Biochemist: The target is the transcriptional repressor RcnR from Citrobacter koseri.

Target sequence: MSHTIRDKQKLKARASKIQGQVVALKKMLDEPHECAAVLQQIAAIRGAVNGLMREVIKGHLTEHIVHQSDEVKREDDLEVILKVLDSYIK

Starting minibinder: SEEEIQEALEIRAEELEEEAERIFAAAIQIVLDYMAGGGPGMTAENVRRTLGEYIEQILEIIEKMKETFSKANI

This is the structural model for those sequences.
């Protein structure tokens, strides 16, 4: 409940910006370009998607920890959450 | 319950991210293979077409992410 309509709109706006980057890459493929430029653009879009999903995961995990009242459970939950987060960060 | 819905949405978001990662890896690999000289049938046109297909899949995944955000209490 701590996440607001503003947070949802911010995430959707970031996703829309990433869509614009993907559309630009699509147009880039219609013209001759160096393979390195294509790779750089793919990597940039991949990084943007990963950053967006990291924000989603971080927000959910933070909400889970904040709402847990049992101190021992909170620490156990944090450890599990950090391990899960590490699996998504390469 | 609200907690069950939130957990289901989190699982969905993780699935979408993993799917996107597989597609990004495939797109990067085909460009790298083409740069290395490719093989029979690895023409610029075939590479461009295949990348286009991967790009469309990424667009679909991003749209699904937006739908997930609309349903989540994030």
């Amino acid at each position: 409940m701590s996440h607001t309509i503003r947070d949802k709109q911010k995430l959707k706006a970031r996703a829309s910006k990433i869509q614009g980057q993907v559309v630009a890459l699509k147009k880039m493929l219609d013209e001759p370009h160096e393979c390195a430029a294509v790779l750089q653009q793919i990597a940039a879009i991949r990084g943007a998607v990963n950053g967006l999903m990291r924000e989603v995961i971080k927000g959910h995990l933070t909400e889970h920890i904040v709402h847990q009242s049992d101190e021992v459970k909170r620490e156990d939950d944090l450890e599990v959450i950090l391990k899960v987060l590490d699996s998504y960060i390469k | 319950s609200e907690e069950e819905i939130q957990e289901a949405l989190e699982i969905r978001a993780e699935e979408l991210e993993e799917e996107a990662e597989r597609i990004f890896a495939a797109a990067i690999q085909i460009v790298l293979d083409y740069m290395a000289g490719g093989g029979p049938g690895m023409t610029a046109e075939n590479v461009r077409r295949t990348l286009g297909e991967y790009i469309e899949q990424i667009l679909e995944i991003i749209e699904k992410m937006k739908e997930t955000f609309s349903k989540a209490n994030i």

Structural biologist: Every structure and outcome here is a computed prediction, with no laboratory measurement behind it.

Biochemist: The first round changes binder phenylalanine 24 to glutamine, alanine 27 to valine and isoleucine 62 to histidine. On helix 1, Phe24 rests against target Ile45, Arg46 and Val49, while Ala27 grazes Ile42. On helix 2, Ile62 meets target Ala15, Ile18 and Gln19. Is this an improvement?

Structural biologist: No, it's a large predicted step backward, with no reliable bound arrangement. Making two hydrophobic contacts polar may be responsible, but the effects can't be separated.

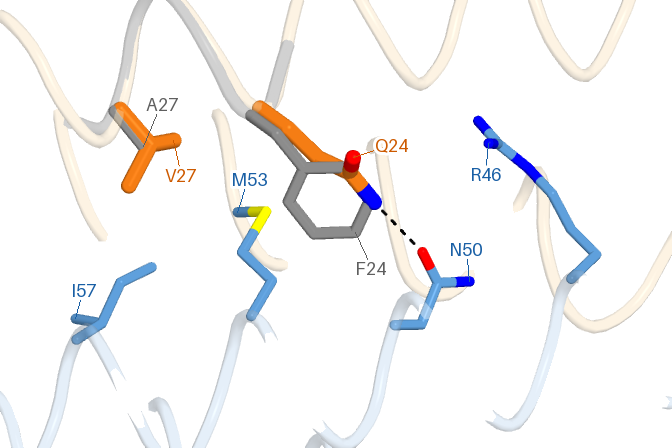
Phenylalanine 24 to glutamine and alanine 27 to valine, with the old binder overlaid on the new pose, old side chains gray, new ones orange, and target Arg46, Asn50, Met53 and Ile57 blue. Throughout, dashed lines are the polar contacts of just the one model drawn; a bond that most other predictions lack is treated as absent in the text.

Biochemist: Next come glutamate 14 to phenylalanine, leucine 51 to methionine and phenylalanine 69 to glutamate. Glu14, on helix 1, brushes target Val84. On helix 2, Leu51 touches target Leu29, and Phe69 sits among Leu11, Lys12, Leu52 and Val56. Does recognition improve?

Structural biologist: No, predicted recognition worsens greatly, and the binder's placement is uncertain. A charge in Phe69's largely hydrophobic pocket is a plausible cause, though it isn't tested alone.

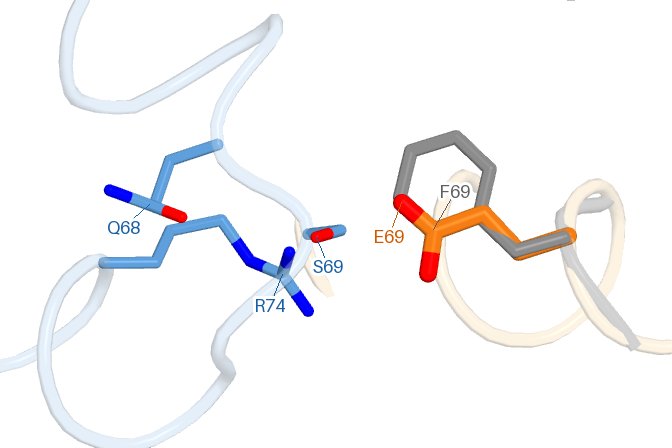
Phenylalanine 69 to glutamate, with the old binder overlaid on the new pose beside target Gln68, Ser69 and Arg74.

Biochemist: Arg48, on helix 2, lies against target Leu29 and hydrogen-bonds to its backbone. Is arginine 48 to methionine an upgrade or a downgrade?

Structural biologist: A predicted downgrade, so the start remains the running best. There is no trustworthy pose to inspect, but methionine's side chain cannot donate that hydrogen bond, which may matter.

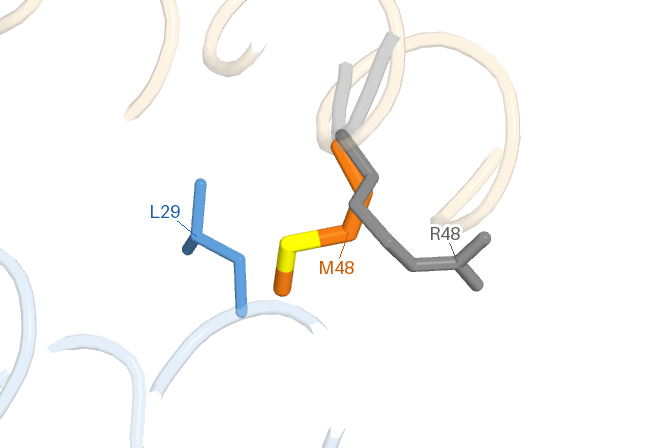
Arginine 48 to methionine, beside target Leu29.

Biochemist: Predict the outcome of alanine 27 to methionine, where the binder only just reaches target Ile42.

Structural biologist: Complex formation is predicted to be strongly favoured, making this the running best. Met27 settles against target Ile42, probably because its longer, flexible side chain fills hydrophobic space that alanine leaves empty.

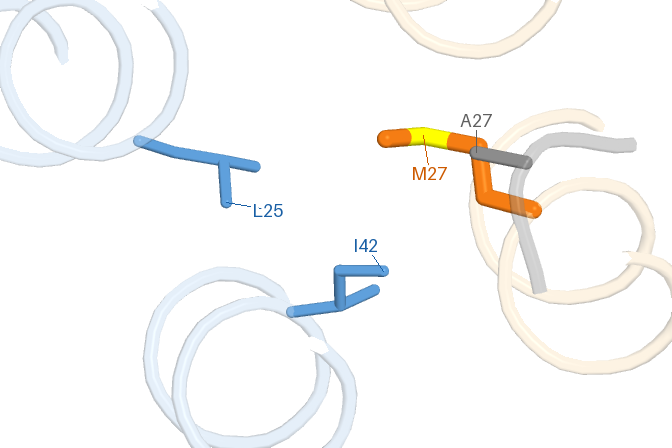
Alanine 27 to methionine, beside target Leu25 and Ile42.

Biochemist: Along helix 1, take glutamate 14 to isoleucine, glutamate 17 to histidine and glutamate 21 to aspartate. The first two touch target Val84 and Met53 respectively, and the third forms a salt bridge with Arg46. Is this an improvement over the running best?

Structural biologist: Yes, a predicted improvement, and all three carry forward. Ile14 contacts target Met53 and Val84. His17 lies against target Val49 and Met53 and hydrogen-bonds to Asn50, while Asp21 keeps the salt bridge. Less charge beside a hydrophobic surface may help, but no single mutation can take the credit.

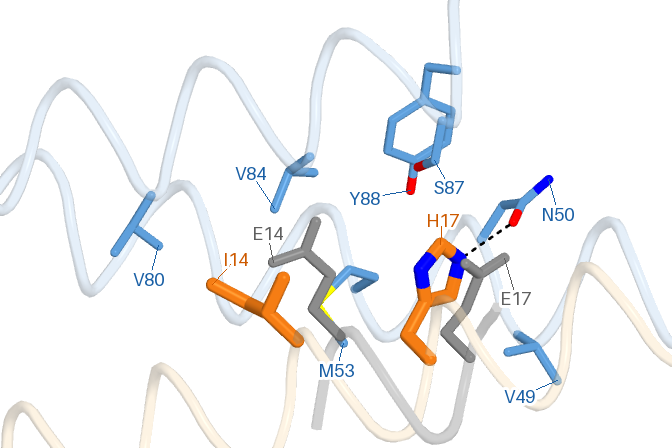
Glutamate 17 to histidine and glutamate 14 to isoleucine, near target Val49, Asn50, Met53 and Val84.

Biochemist: Met35, late in helix 1, touches target Cys35. Does methionine 35 to isoleucine confer improved recognition?

Structural biologist: No, predicted recognition is essentially unaffected, and methionine stays. Isoleucine also meets target Cys35, so either hydrophobic side chain seems adequate.

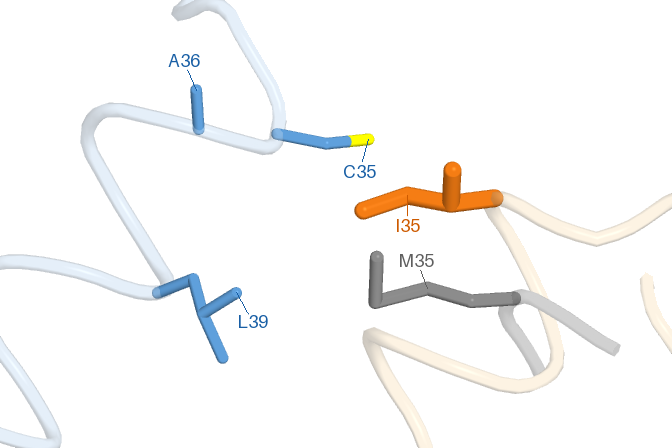
Methionine 35 to isoleucine, near target Cys35, Ala36 and Leu39.

Biochemist: Glu10, on helix 1, rests on target His60 and hydrogen-bonds to it. Is glutamate 10 to phenylalanine an upgrade or a downgrade?

Structural biologist: A predicted upgrade, and the new running best. The ring contacts target Val56, Ile57, His60, Ile81 and Val84. Covering that mostly hydrophobic patch apparently outweighs the lost hydrogen bond.

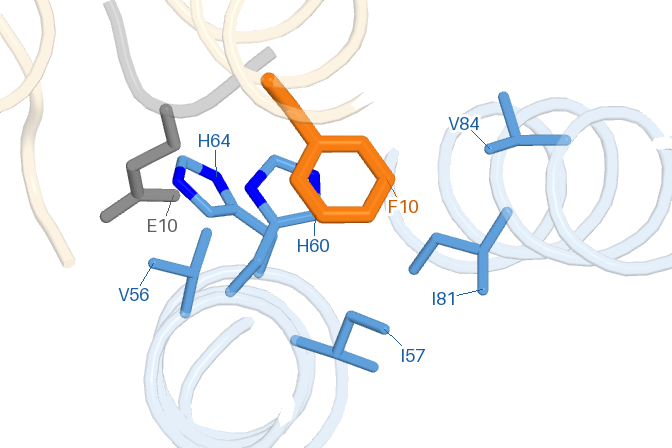
Glutamate 10 to phenylalanine, among target Val56, Ile57, His60, Ile81 and Val84.

Biochemist: Gln6, early in helix 1, touches target His64. What is the prediction for glutamine 6 to asparagine?

Structural biologist: Complex formation is predicted to be about the same, so glutamine stays. The shorter amide only skims target His60 and His64, suggesting that the original contact contributes little.

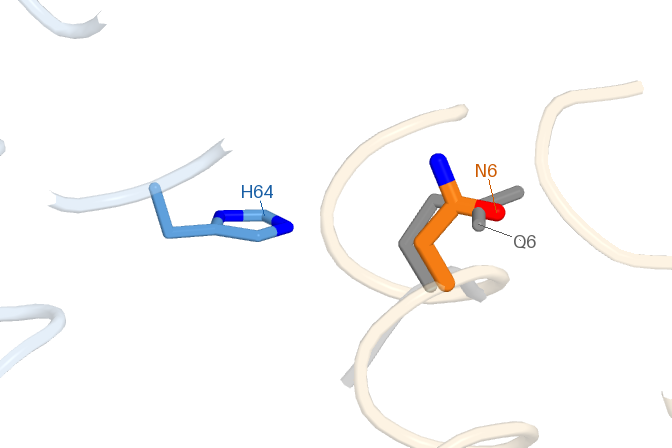
Glutamine 6 to asparagine, beside target His64.

Biochemist: Now take phenylalanine 10 to leucine, phenylalanine 24 to glutamate and isoleucine 74 to serine. The rings cover the target patches around Ile57 and Val49 respectively. Ile74, in the binder's tail, touches target Leu11, Val56, Gly59 and His60. Is this an improvement?

Structural biologist: No, it's a predicted step backward. Leu10 reaches only target His60 and Val80, Glu24 loses target Ile45, and Ser74 makes no lasting contact. Reduced hydrophobic coverage is a likely reason, with each mutation's share unknown.

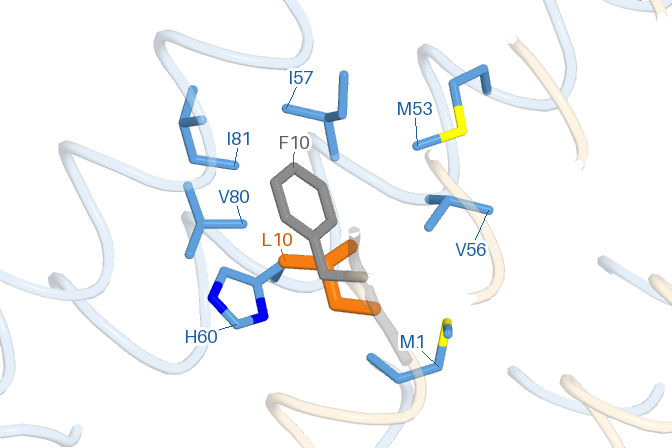
Phenylalanine 10 to leucine, near target Val56, Ile57, His60, Val80 and Ile81.

Biochemist: Ala25, on helix 1, grazes target Arg46. Does alanine 25 to tyrosine improve recognition?

Structural biologist: No, predicted recognition hardly changes, and alanine stays. Tyrosine finds no consistent partner on the target, so its bulk probably goes unused.

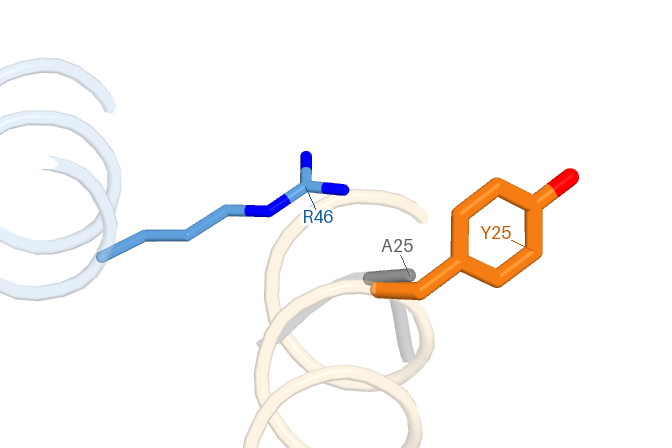
Alanine 25 to tyrosine, near target Arg46.

Biochemist: Back at the tail, Ile74 lies against target Leu11, Val56, Gly59 and His60. Is isoleucine 74 to glutamine an upgrade or a downgrade?

Structural biologist: Neither; it's a predicted sideways move and isn't kept. Gln74 gives up those contacts and merely brushes target Lys8. The tail's packing may be dispensable, or small gains elsewhere may compensate.

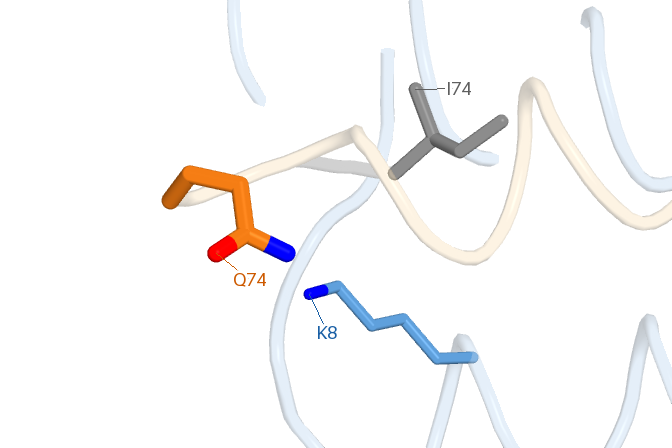
Isoleucine 74 to glutamine, with the old binder overlaid on the new pose near target Lys8.

Biochemist: Predict the outcome of phenylalanine 10 to methionine, leucine 51 to tryptophan and asparagine 73 to arginine. Phe10 covers the patch around target Ile57, and Leu51 meets target Leu29. Asn73, in the tail, touches target Thr4 and makes a backbone hydrogen bond to His64.

Structural biologist: Complex formation is predicted to be disfavoured. Met10 loses target Ile81 and Val84, and Arg73 retains only the backbone bond. Trp51 spreads across target Leu25, Leu29, Val38 and Ile42, while binder Met27 loses its hold on Ile42. Tryptophan may crowd out a useful neighbour, though the missing ring at position 10 could also explain the result.

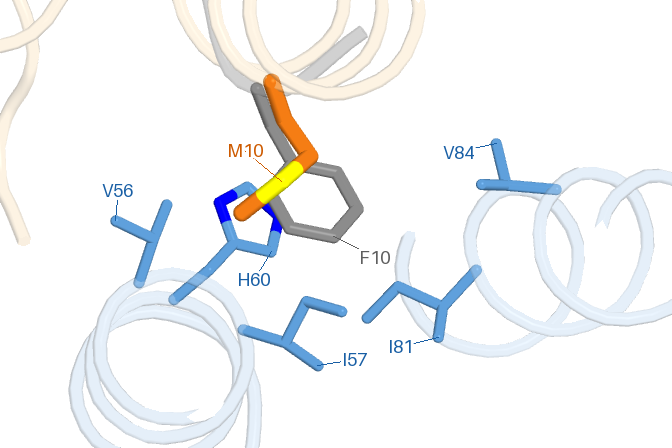
Phenylalanine 10 to methionine, near target Val56, Ile57, His60, Ile81 and Val84.

Biochemist: Consider isoleucine 14 to serine, alanine 25 to tyrosine and lysine 71 to tyrosine. Ile14 now touches target Met53, Ile57, Val84 and Tyr88. Ala25 skims target Arg46, and Lys71, on helix 2, skims target Lys8. Is this an improvement?

Structural biologist: No, it's predicted to be on par, so the running best stands. Ser14 keeps only target Val84, and neither tyrosine gains a firm contact. Binder Asp21 adds a salt bridge to target Lys90, but the contacts don't clearly explain why the lost packing is tolerated.

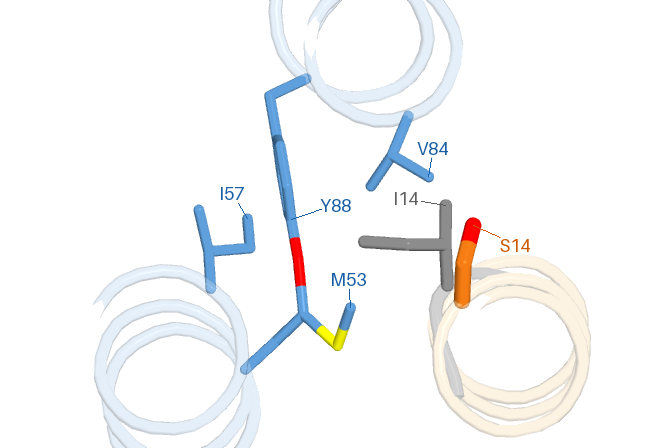
Isoleucine 14 to serine, near target Met53, Ile57, Val84 and Tyr88.

Biochemist: Ile62, on helix 2, now rests against target Ala15 and Gln19. Does isoleucine 62 to threonine improve recognition?

Structural biologist: No, predicted recognition is about the same, and isoleucine stays. Threonine loses target Ala15 but still touches Gln19 and adds a hydrogen bond to it, plausibly an even trade.

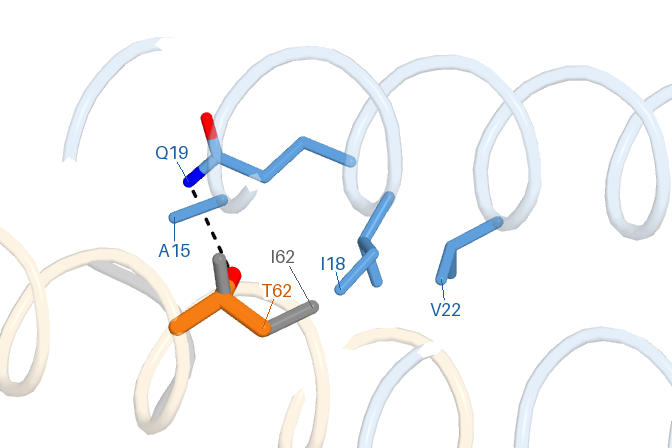
Isoleucine 62 to threonine, near target Ala15, Ile18, Gln19 and Val22.

Biochemist: Which design is best overall?

Structural biologist: The one combining alanine 27 to methionine, glutamate 14 to isoleucine, glutamate 17 to histidine, glutamate 21 to aspartate and glutamate 10 to phenylalanine. Its predicted binding is far better than the start's, with a confidently modelled interface.

Final sequence: SEEEIQEALFIRAIELHEEADRIFAAMIQIVLDYMAGGGPGMTAENVRRTLGEYIEQILEIIEKMKETFSKANI

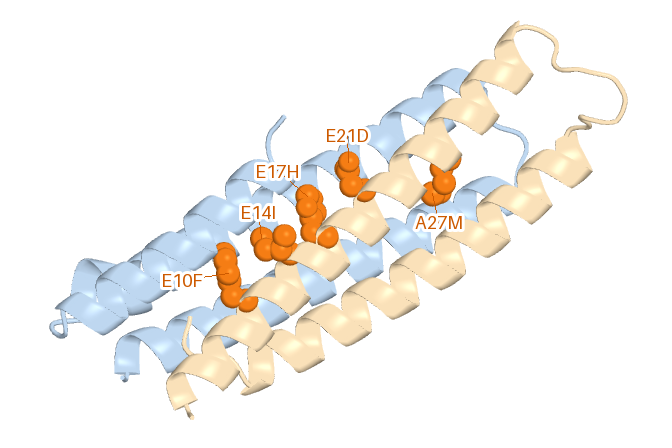
The whole final complex, with the target pale blue, the binder pale orange and side chains that differ from the start as orange spheres.

Biochemist: What does this target want from a binder?

Structural biologist: The predictions favour substantial hydrophobic side chains along helix 1. The clearest cases are methionine at 27, reaching target Ile42, and phenylalanine at 10, covering the patch around target Ile57 and Ile81. Binder Ile14, His17 and Asp21 are favoured as a group, combining packing with polar bonds to target Asn50 and Arg46, although Ile14 appears replaceable.

They also favour keeping binder Arg48 beside target Leu29, and the rings of Phe24 and Phe69, though the evidence for those rings comes only from combined mutations. Binder positions 6, 25, 35, 62 and 74 each tolerate a lone substitution without benefit. The changes to avoid appear to be polar or charged replacements for the interface rings, smaller hydrophobic substitutes for Phe10, and bulk that displaces Met27.